Client: What surface does this minibinder cover on its target, the copper resistance protein NlpE from Flavobacteriaceae?

Consultant: A patch of helix, strand and loop, mixing hydrophobic and charged side chains. All structures and binding effects here are computed and await experimental testing.

Client: The target sequence is: MKKILVSALLICGFSSCAQELTCADFKTGEFLIPADSLNAQSFKVTRKDGQQIELDEKGDETLVDIKYKDDCNYILTYNENSKNLDELARYINASGGIRVEVLKIEGDTLTYSGVIENDSLRYEMPGKLVKLK

The starting binder is: QSRKELAKEAISNGKAIVSELEKLDLSDDAKAMAERYKKKLEDVEAAGGDLAEAQKVLKAMIILFGSEYPEMKEIVERVFQ

In silico complex, binder last:
Amino acid sequence: MKKILVSALLICGFSSCAQELTCADFKTGEFLIPADSLNAQSFKVTRKDGQQIELDEKGDETLVDIKYKDDCNYILTYNENSKNLDELARYINASGGIRVEVLKIEGDTLTYSGVIENDSLRYEMPGKLVKLK
Amino acid sequence: QSRKELAKEAISNGKAIVSELEKLDLSDDAKAMAERYKKKLEDVEAAGGDLAEAQKVLKAMIILFGSEYPEMKEIVERVFQ
């Protein structure tokens, strides 16, 4: 009985140590925003030093600033030095950016809720961020 | 459904949304915006009808008009039926 309990603890401990990502693990590195039924294109995302560089499938880069409230809650704003900022990006910035809340992390995949909100609009954008090795 | 067919549908739906918006009592700025977004859809179509580009224009239009015109929600529902 004691030998079985020790073996079970080792398996449990090893799995816990090897498997669990947290919000902090998504603050720096390389990630994928996968395509889905509402967005036919994926984005490669690099995060470092409070910035996010988004690369679309055409190779166009968008620079995004990240302001963290904590590891799981942050605000994205489009950086003014980003090329090709469109009318929607300017509207989002004027509204205070995109407020992101991490909802869950399952394996390498973070699920989030993004919200654009001002006095005239509340628009929710769920999404996923997949950590790349 | 192929990506080409989906893109044509997205462009057609976007143009239908513009047509419905033009029936509303739009401000001068909103009229100008509706004309710009109609042209953006035409430009995507002329460039070969890329699905990701069509969806990007459609999303921007829905959000930007929806911020000032609550009728946009019903228009989108009618067009996408």

Hypothetically, would changing the binder's lysine 59 to arginine make binding worse or better?

Consultant: Better, by prediction. On the binder's third helix, lysine only grazes target Asn39 and Tyr123. Arginine hydrogen-bonds to the target's Leu38 backbone, probably helped by its longer reach. This becomes the current lead.

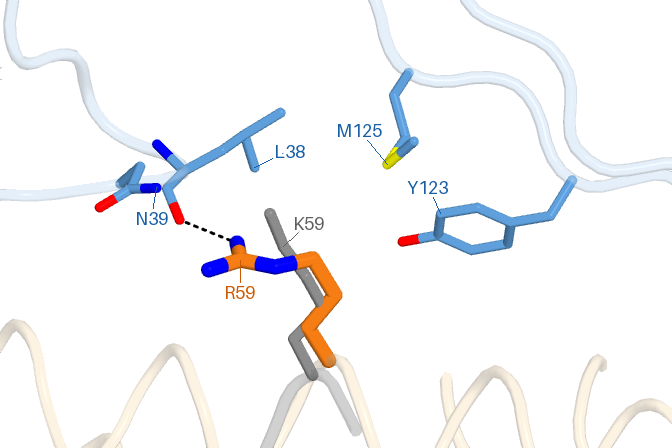
Lysine 59 to arginine near target Leu38, Asn39 and Tyr123, with the old side chain gray, the new orange and target residues blue. Each close-up shows one of several predicted models, with close polar atoms joined by dashes; a bond that most other predictions lack is treated as absent in the text.

Client: How do serine 67 to alanine and lysine 73 to phenylalanine alter the interaction?

Consultant: The predicted interaction is enhanced, and both carry forward. Ala67, on the third helix, keeps serine's contact with target Tyr91 and adds Leu121. Phe73, on the fourth, meets target Leu121 and Tyr123, where lysine had no steady partner. Both plausibly suit this hydrophobic patch.

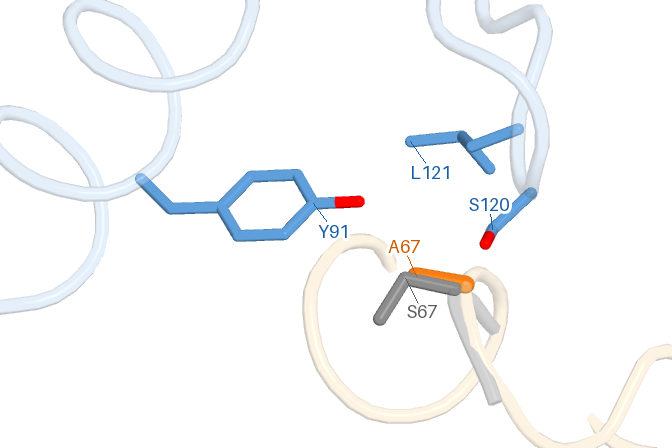
Serine 67 to alanine near target Tyr91 and Leu121.

Client: Do glutamine 55 to tyrosine and leucine 64 to histidine undermine the current lead?

Consultant: Yes, severely, in the model. In the lead's third helix, Gln55 hydrogen-bonds to the target's Ser37 and Ala40 backbone, while Leu64 nestles against target Glu87, Leu88 and Tyr91. The mutant has no reliable placement, so its contacts are unknown and either edit could be responsible.

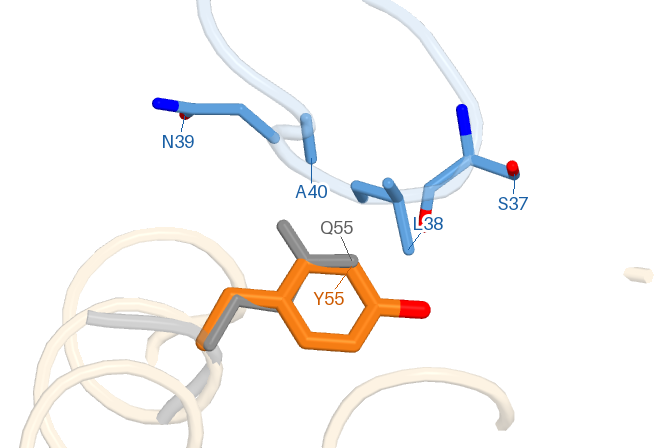
Glutamine 55 to tyrosine, overlaid on the earlier pose near target Ser37 and Ala40.

Client: Would arginine 3 to tyrosine with alanine 67 to glycine be worse or better?

Consultant: Neither, as computed, so the lead stays. On the first helix, Tyr3 loses arginine's hydrogen bond to the target's Ala40 backbone, and Gly67 merely brushes target Tyr91 and Leu121. New packing by binder Ala52 and Ile63 may compensate.

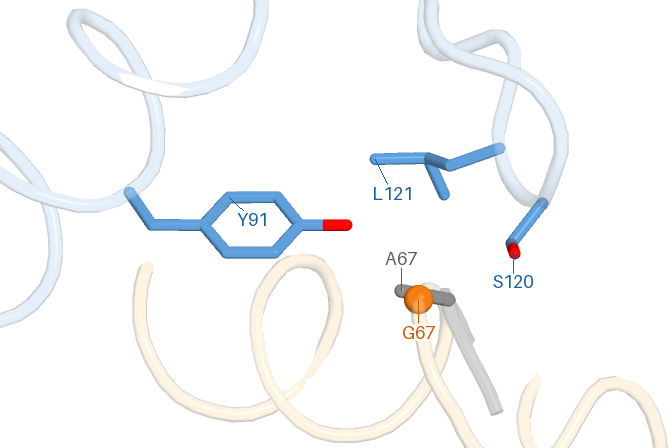
Alanine 67 to glycine near target Tyr91 and Leu121.

Client: What do glutamate 53 to aspartate and arginine 59 to tyrosine do to the interaction?

Consultant: They diminish it, by prediction. Asp53, on the third helix, keeps the salt bridge to target Lys58, and Tyr59 still hydrogen-bonds to the target's Leu38 backbone. Binder Gln55 trades target Ser37 for Leu38, but the contacts offer no clear explanation.

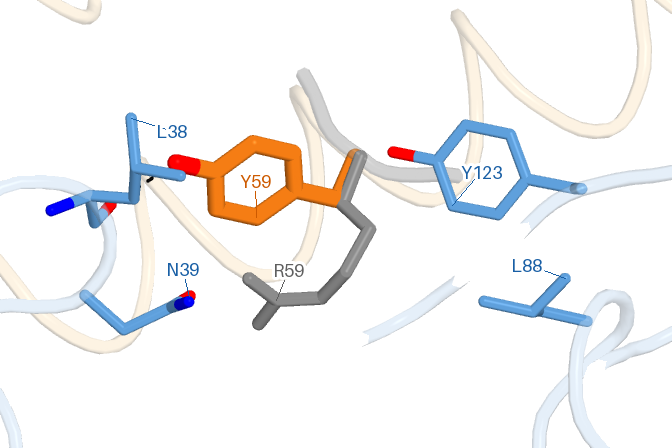
Arginine 59 to tyrosine near target Leu38 and Asn39.

Client: Do glutamate 53 to alanine and isoleucine 63 to leucine undermine the lead?

Consultant: Yes, predicted binding falls sharply. Ala53 gives up the bridge to target Lys58, and binder Gln55 loses target Ser37. Leu63 touches target Leu88 and Tyr123, as isoleucine does. Lost charge, altered branching or both could matter.

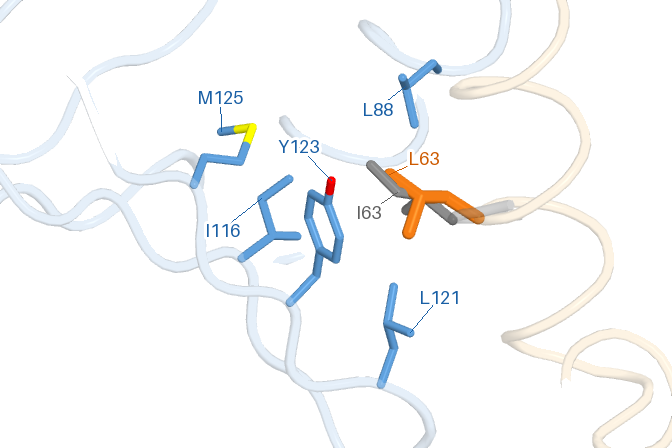
Isoleucine 63 to leucine near target Leu88 and Tyr123.

Client: Would arginine 3 to lysine with alanine 67 to glutamine be worse or better?

Consultant: Worse, the model says. Lys3 loses the hydrogen bond to target Ala40, while Gln67 still contacts target Tyr91 and Leu121. A larger polar group may suit that patch poorly, though neither edit is isolated.

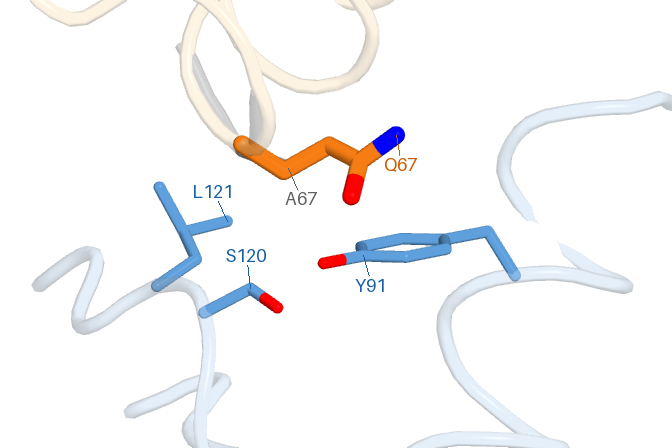
Alanine 67 to glutamine near target Tyr91 and Leu121.

Client: How does glutamate 53 to aspartate alone affect the interaction?

Consultant: It leaves the predicted interaction essentially unaltered, and the lead stays. The shorter acid still pairs with target Lys58. That points to Tyr59 as the likely problem in the earlier pairing.

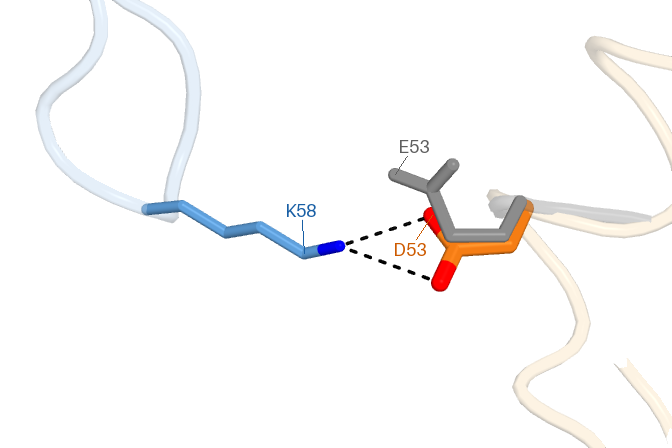
Glutamate 53 to aspartate beside target Lys58.

Client: Do arginine 36 to leucine and leucine 51 to valine undermine the lead?

Consultant: No, the mutant is predicted to keep pace, without replacing it. On the second helix, Leu36 forfeits arginine's salt bridge to target Glu87, and Tyr37 loses its hydrogen bond there. Val51, on the third, keeps touching target Ala40. New bridges from binder Arg3 and Asp50 to target Glu57 and Lys58 may offset the losses.

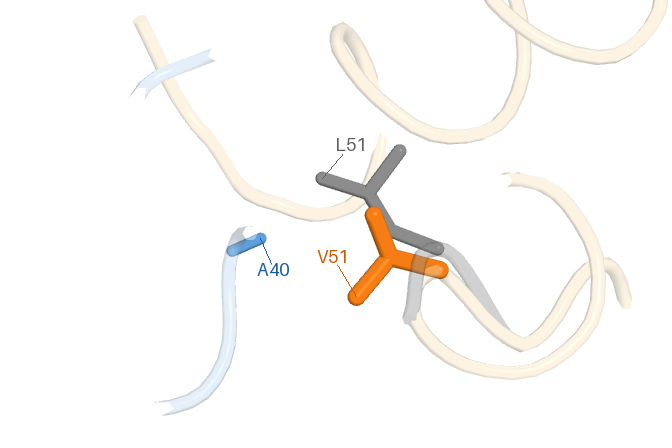
Leucine 51 to valine beside target Ala40.

Client: Would methionine 33 to arginine with methionine 72 to alanine be worse or better?

Consultant: Better, as modelled, giving a new lead. On the second helix, methionine hardly reaches target Glu87, whereas positively charged Arg33 forms a salt bridge. Position 72, on the fourth, has no steady target contact either way. The bridge is the likelier cause, but the edits come together.

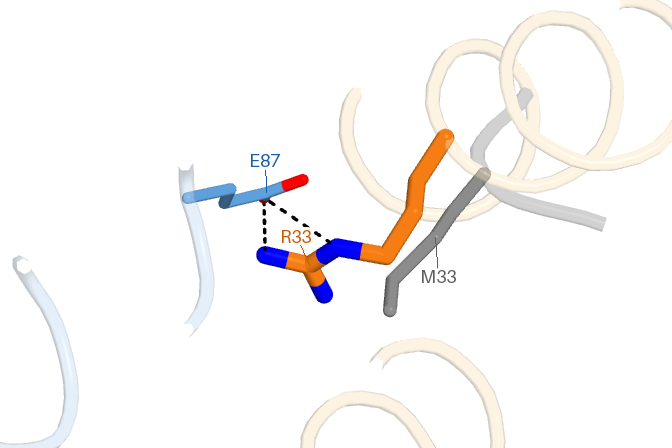
Methionine 33 to arginine beside target Glu87.

Client: How does tyrosine 37 to arginine alter the interaction?

Consultant: The computed interaction is greatly diminished. Arg37 replaces tyrosine's hydrogen bond to target Glu87 with a salt bridge, but binder Arg33 loses its own. Binder Ala67 and Phe73 also slip off target Tyr91 and Leu121, respectively. Tyrosine may help seat the whole interface.

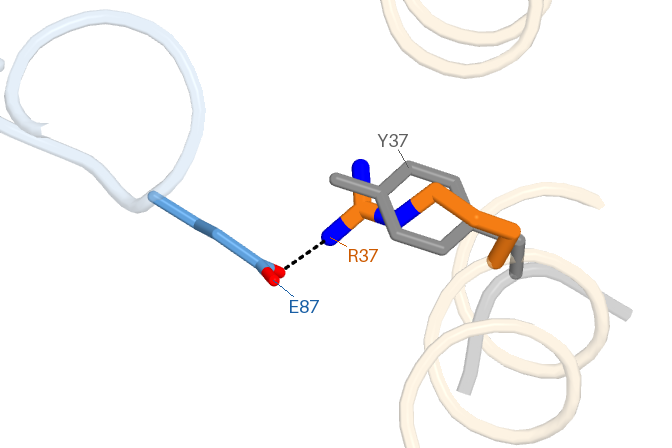
Tyrosine 37 to arginine beside target Glu87.

Client: Do tyrosine 37 to lysine and arginine 59 to lysine undermine the lead?

Consultant: Yes, heavily, by prediction. Lys37 bridges to target Glu87, yet the same hydrophobic contacts disappear. Lys59 loses the hydrogen bond to target Leu38, and binder Arg3 its bond to target Ala40. Again, charge seems a poor substitute for tyrosine's ring.

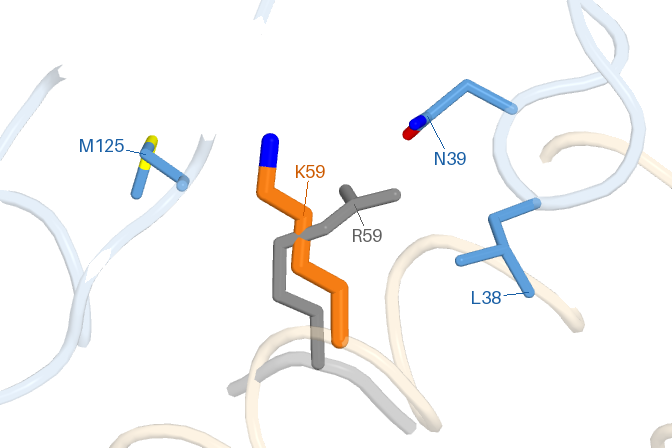
Arginine 59 to lysine near target Leu38 and Asn39.

Client: Would glutamine 55 to methionine be worse or better?

Consultant: Neither, in the model, and glutamine stays. Methionine exchanges hydrogen bonds to the target's Ser37 and Ala40 backbone for packing against Leu38 and Ala40, while binder Arg59 gains a bond to target Asn39. Packing apparently can substitute here.

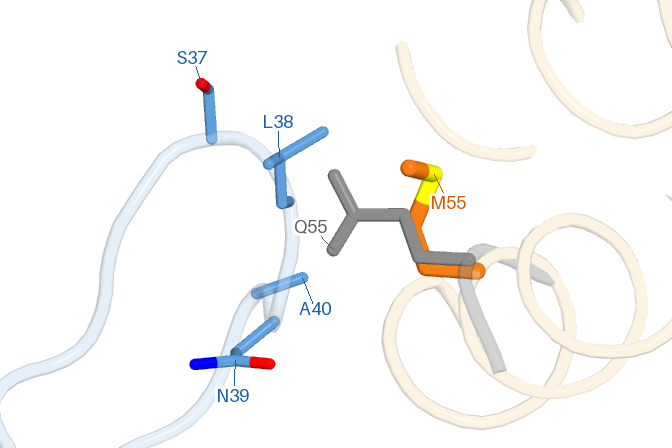
Glutamine 55 to methionine near target Ser37, Leu38 and Ala40.

Client: How do arginine 33 to lysine and phenylalanine 73 to tyrosine change the interaction?

Consultant: It is predicted to weaken. Lys33 retains the bridge to target Glu87, but Tyr73 leaves target Tyr123 and only skims Leu121. The added hydroxyl may fit poorly, though lysine could contribute.

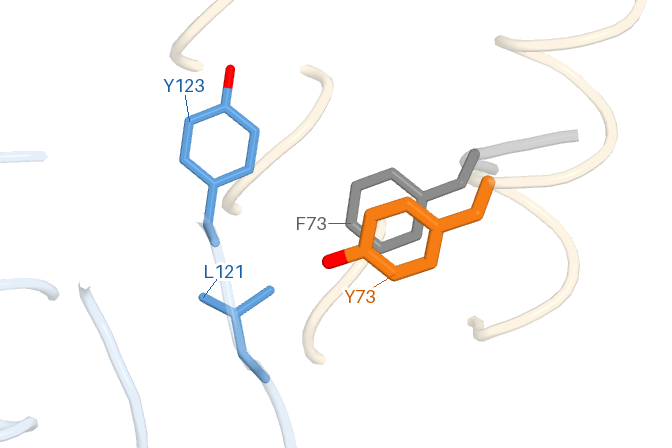
Phenylalanine 73 to tyrosine near target Leu121 and Tyr123.

Client: Do arginine 33 to phenylalanine and alanine 60 to glycine undermine the lead?

Consultant: Yes, the computed loss is large. Phe33 rests against target Glu87 without a salt bridge, and binder Tyr37 and Leu64 lose that residue too. Gly60, on the third helix, lacks the methyl that met target Leu88 and may loosen the helix. Either edit could be responsible.

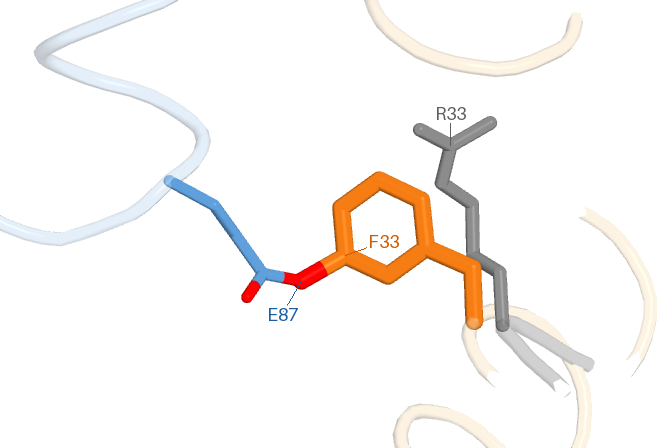
Arginine 33 to phenylalanine beside target Glu87.

Client: Would arginine 3 to aspartate with phenylalanine 73 to lysine be worse or better?

Consultant: Far worse, by prediction. Asp3 loses target Ala40, and Lys73 abandons target Leu121 and Tyr123. Since an earlier mutant keeps pace without Arg3, the missing ring is a plausible cause, though the new negative charge may also hurt.

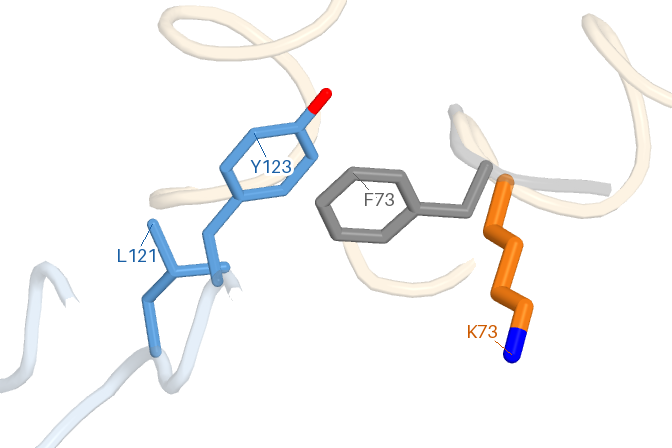
Phenylalanine 73 to lysine near target Leu121 and Tyr123.

Client: Which design is best overall?

Consultant: The current lead, carrying Arg33, Arg59, Ala67, Ala72 and Phe73. It is predicted to bind far better than the start, with a confidently modelled interface.

Its sequence is: QSRKELAKEAISNGKAIVSELEKLDLSDDAKARAERYKKKLEDVEAAGGDLAEAQKVLRAMIILFGAEYPEAFEIVERVFQ

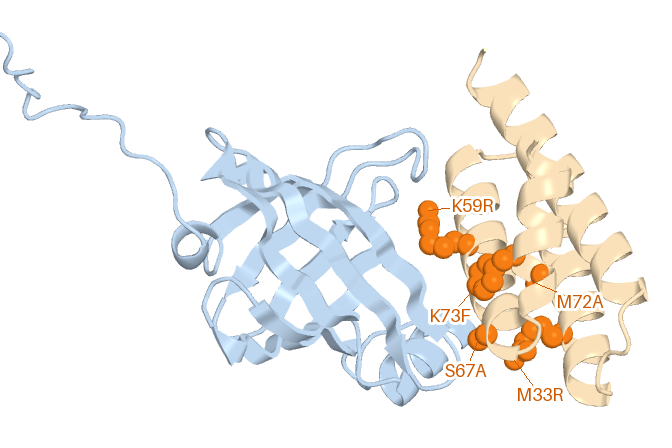
The final complex, with the target pale blue, the binder pale orange and changed side chains as orange spheres.

Client: What does this target want from a binder?

Consultant: The predictions favor hydrophobic cover for target Leu88, Tyr91, Leu121 and Tyr123, supplied by binder Ala60, Ile63, Leu64, a small residue at 67 and Phe73. They favor a positive charge at binder 33 and tyrosine at 37 facing target Glu87, and either acid at 53 facing target Lys58. Along the target's Ser37 to Ala40 loop, they favor arginine at binder 59, with glutamine or methionine at 55.

Avoid a positive charge at binder 37 and lysine or tyrosine at 59. Polar groups at 64, 67 or 73, glycine at 60 and losing the acid at 53 also look risky, though that evidence comes from paired edits.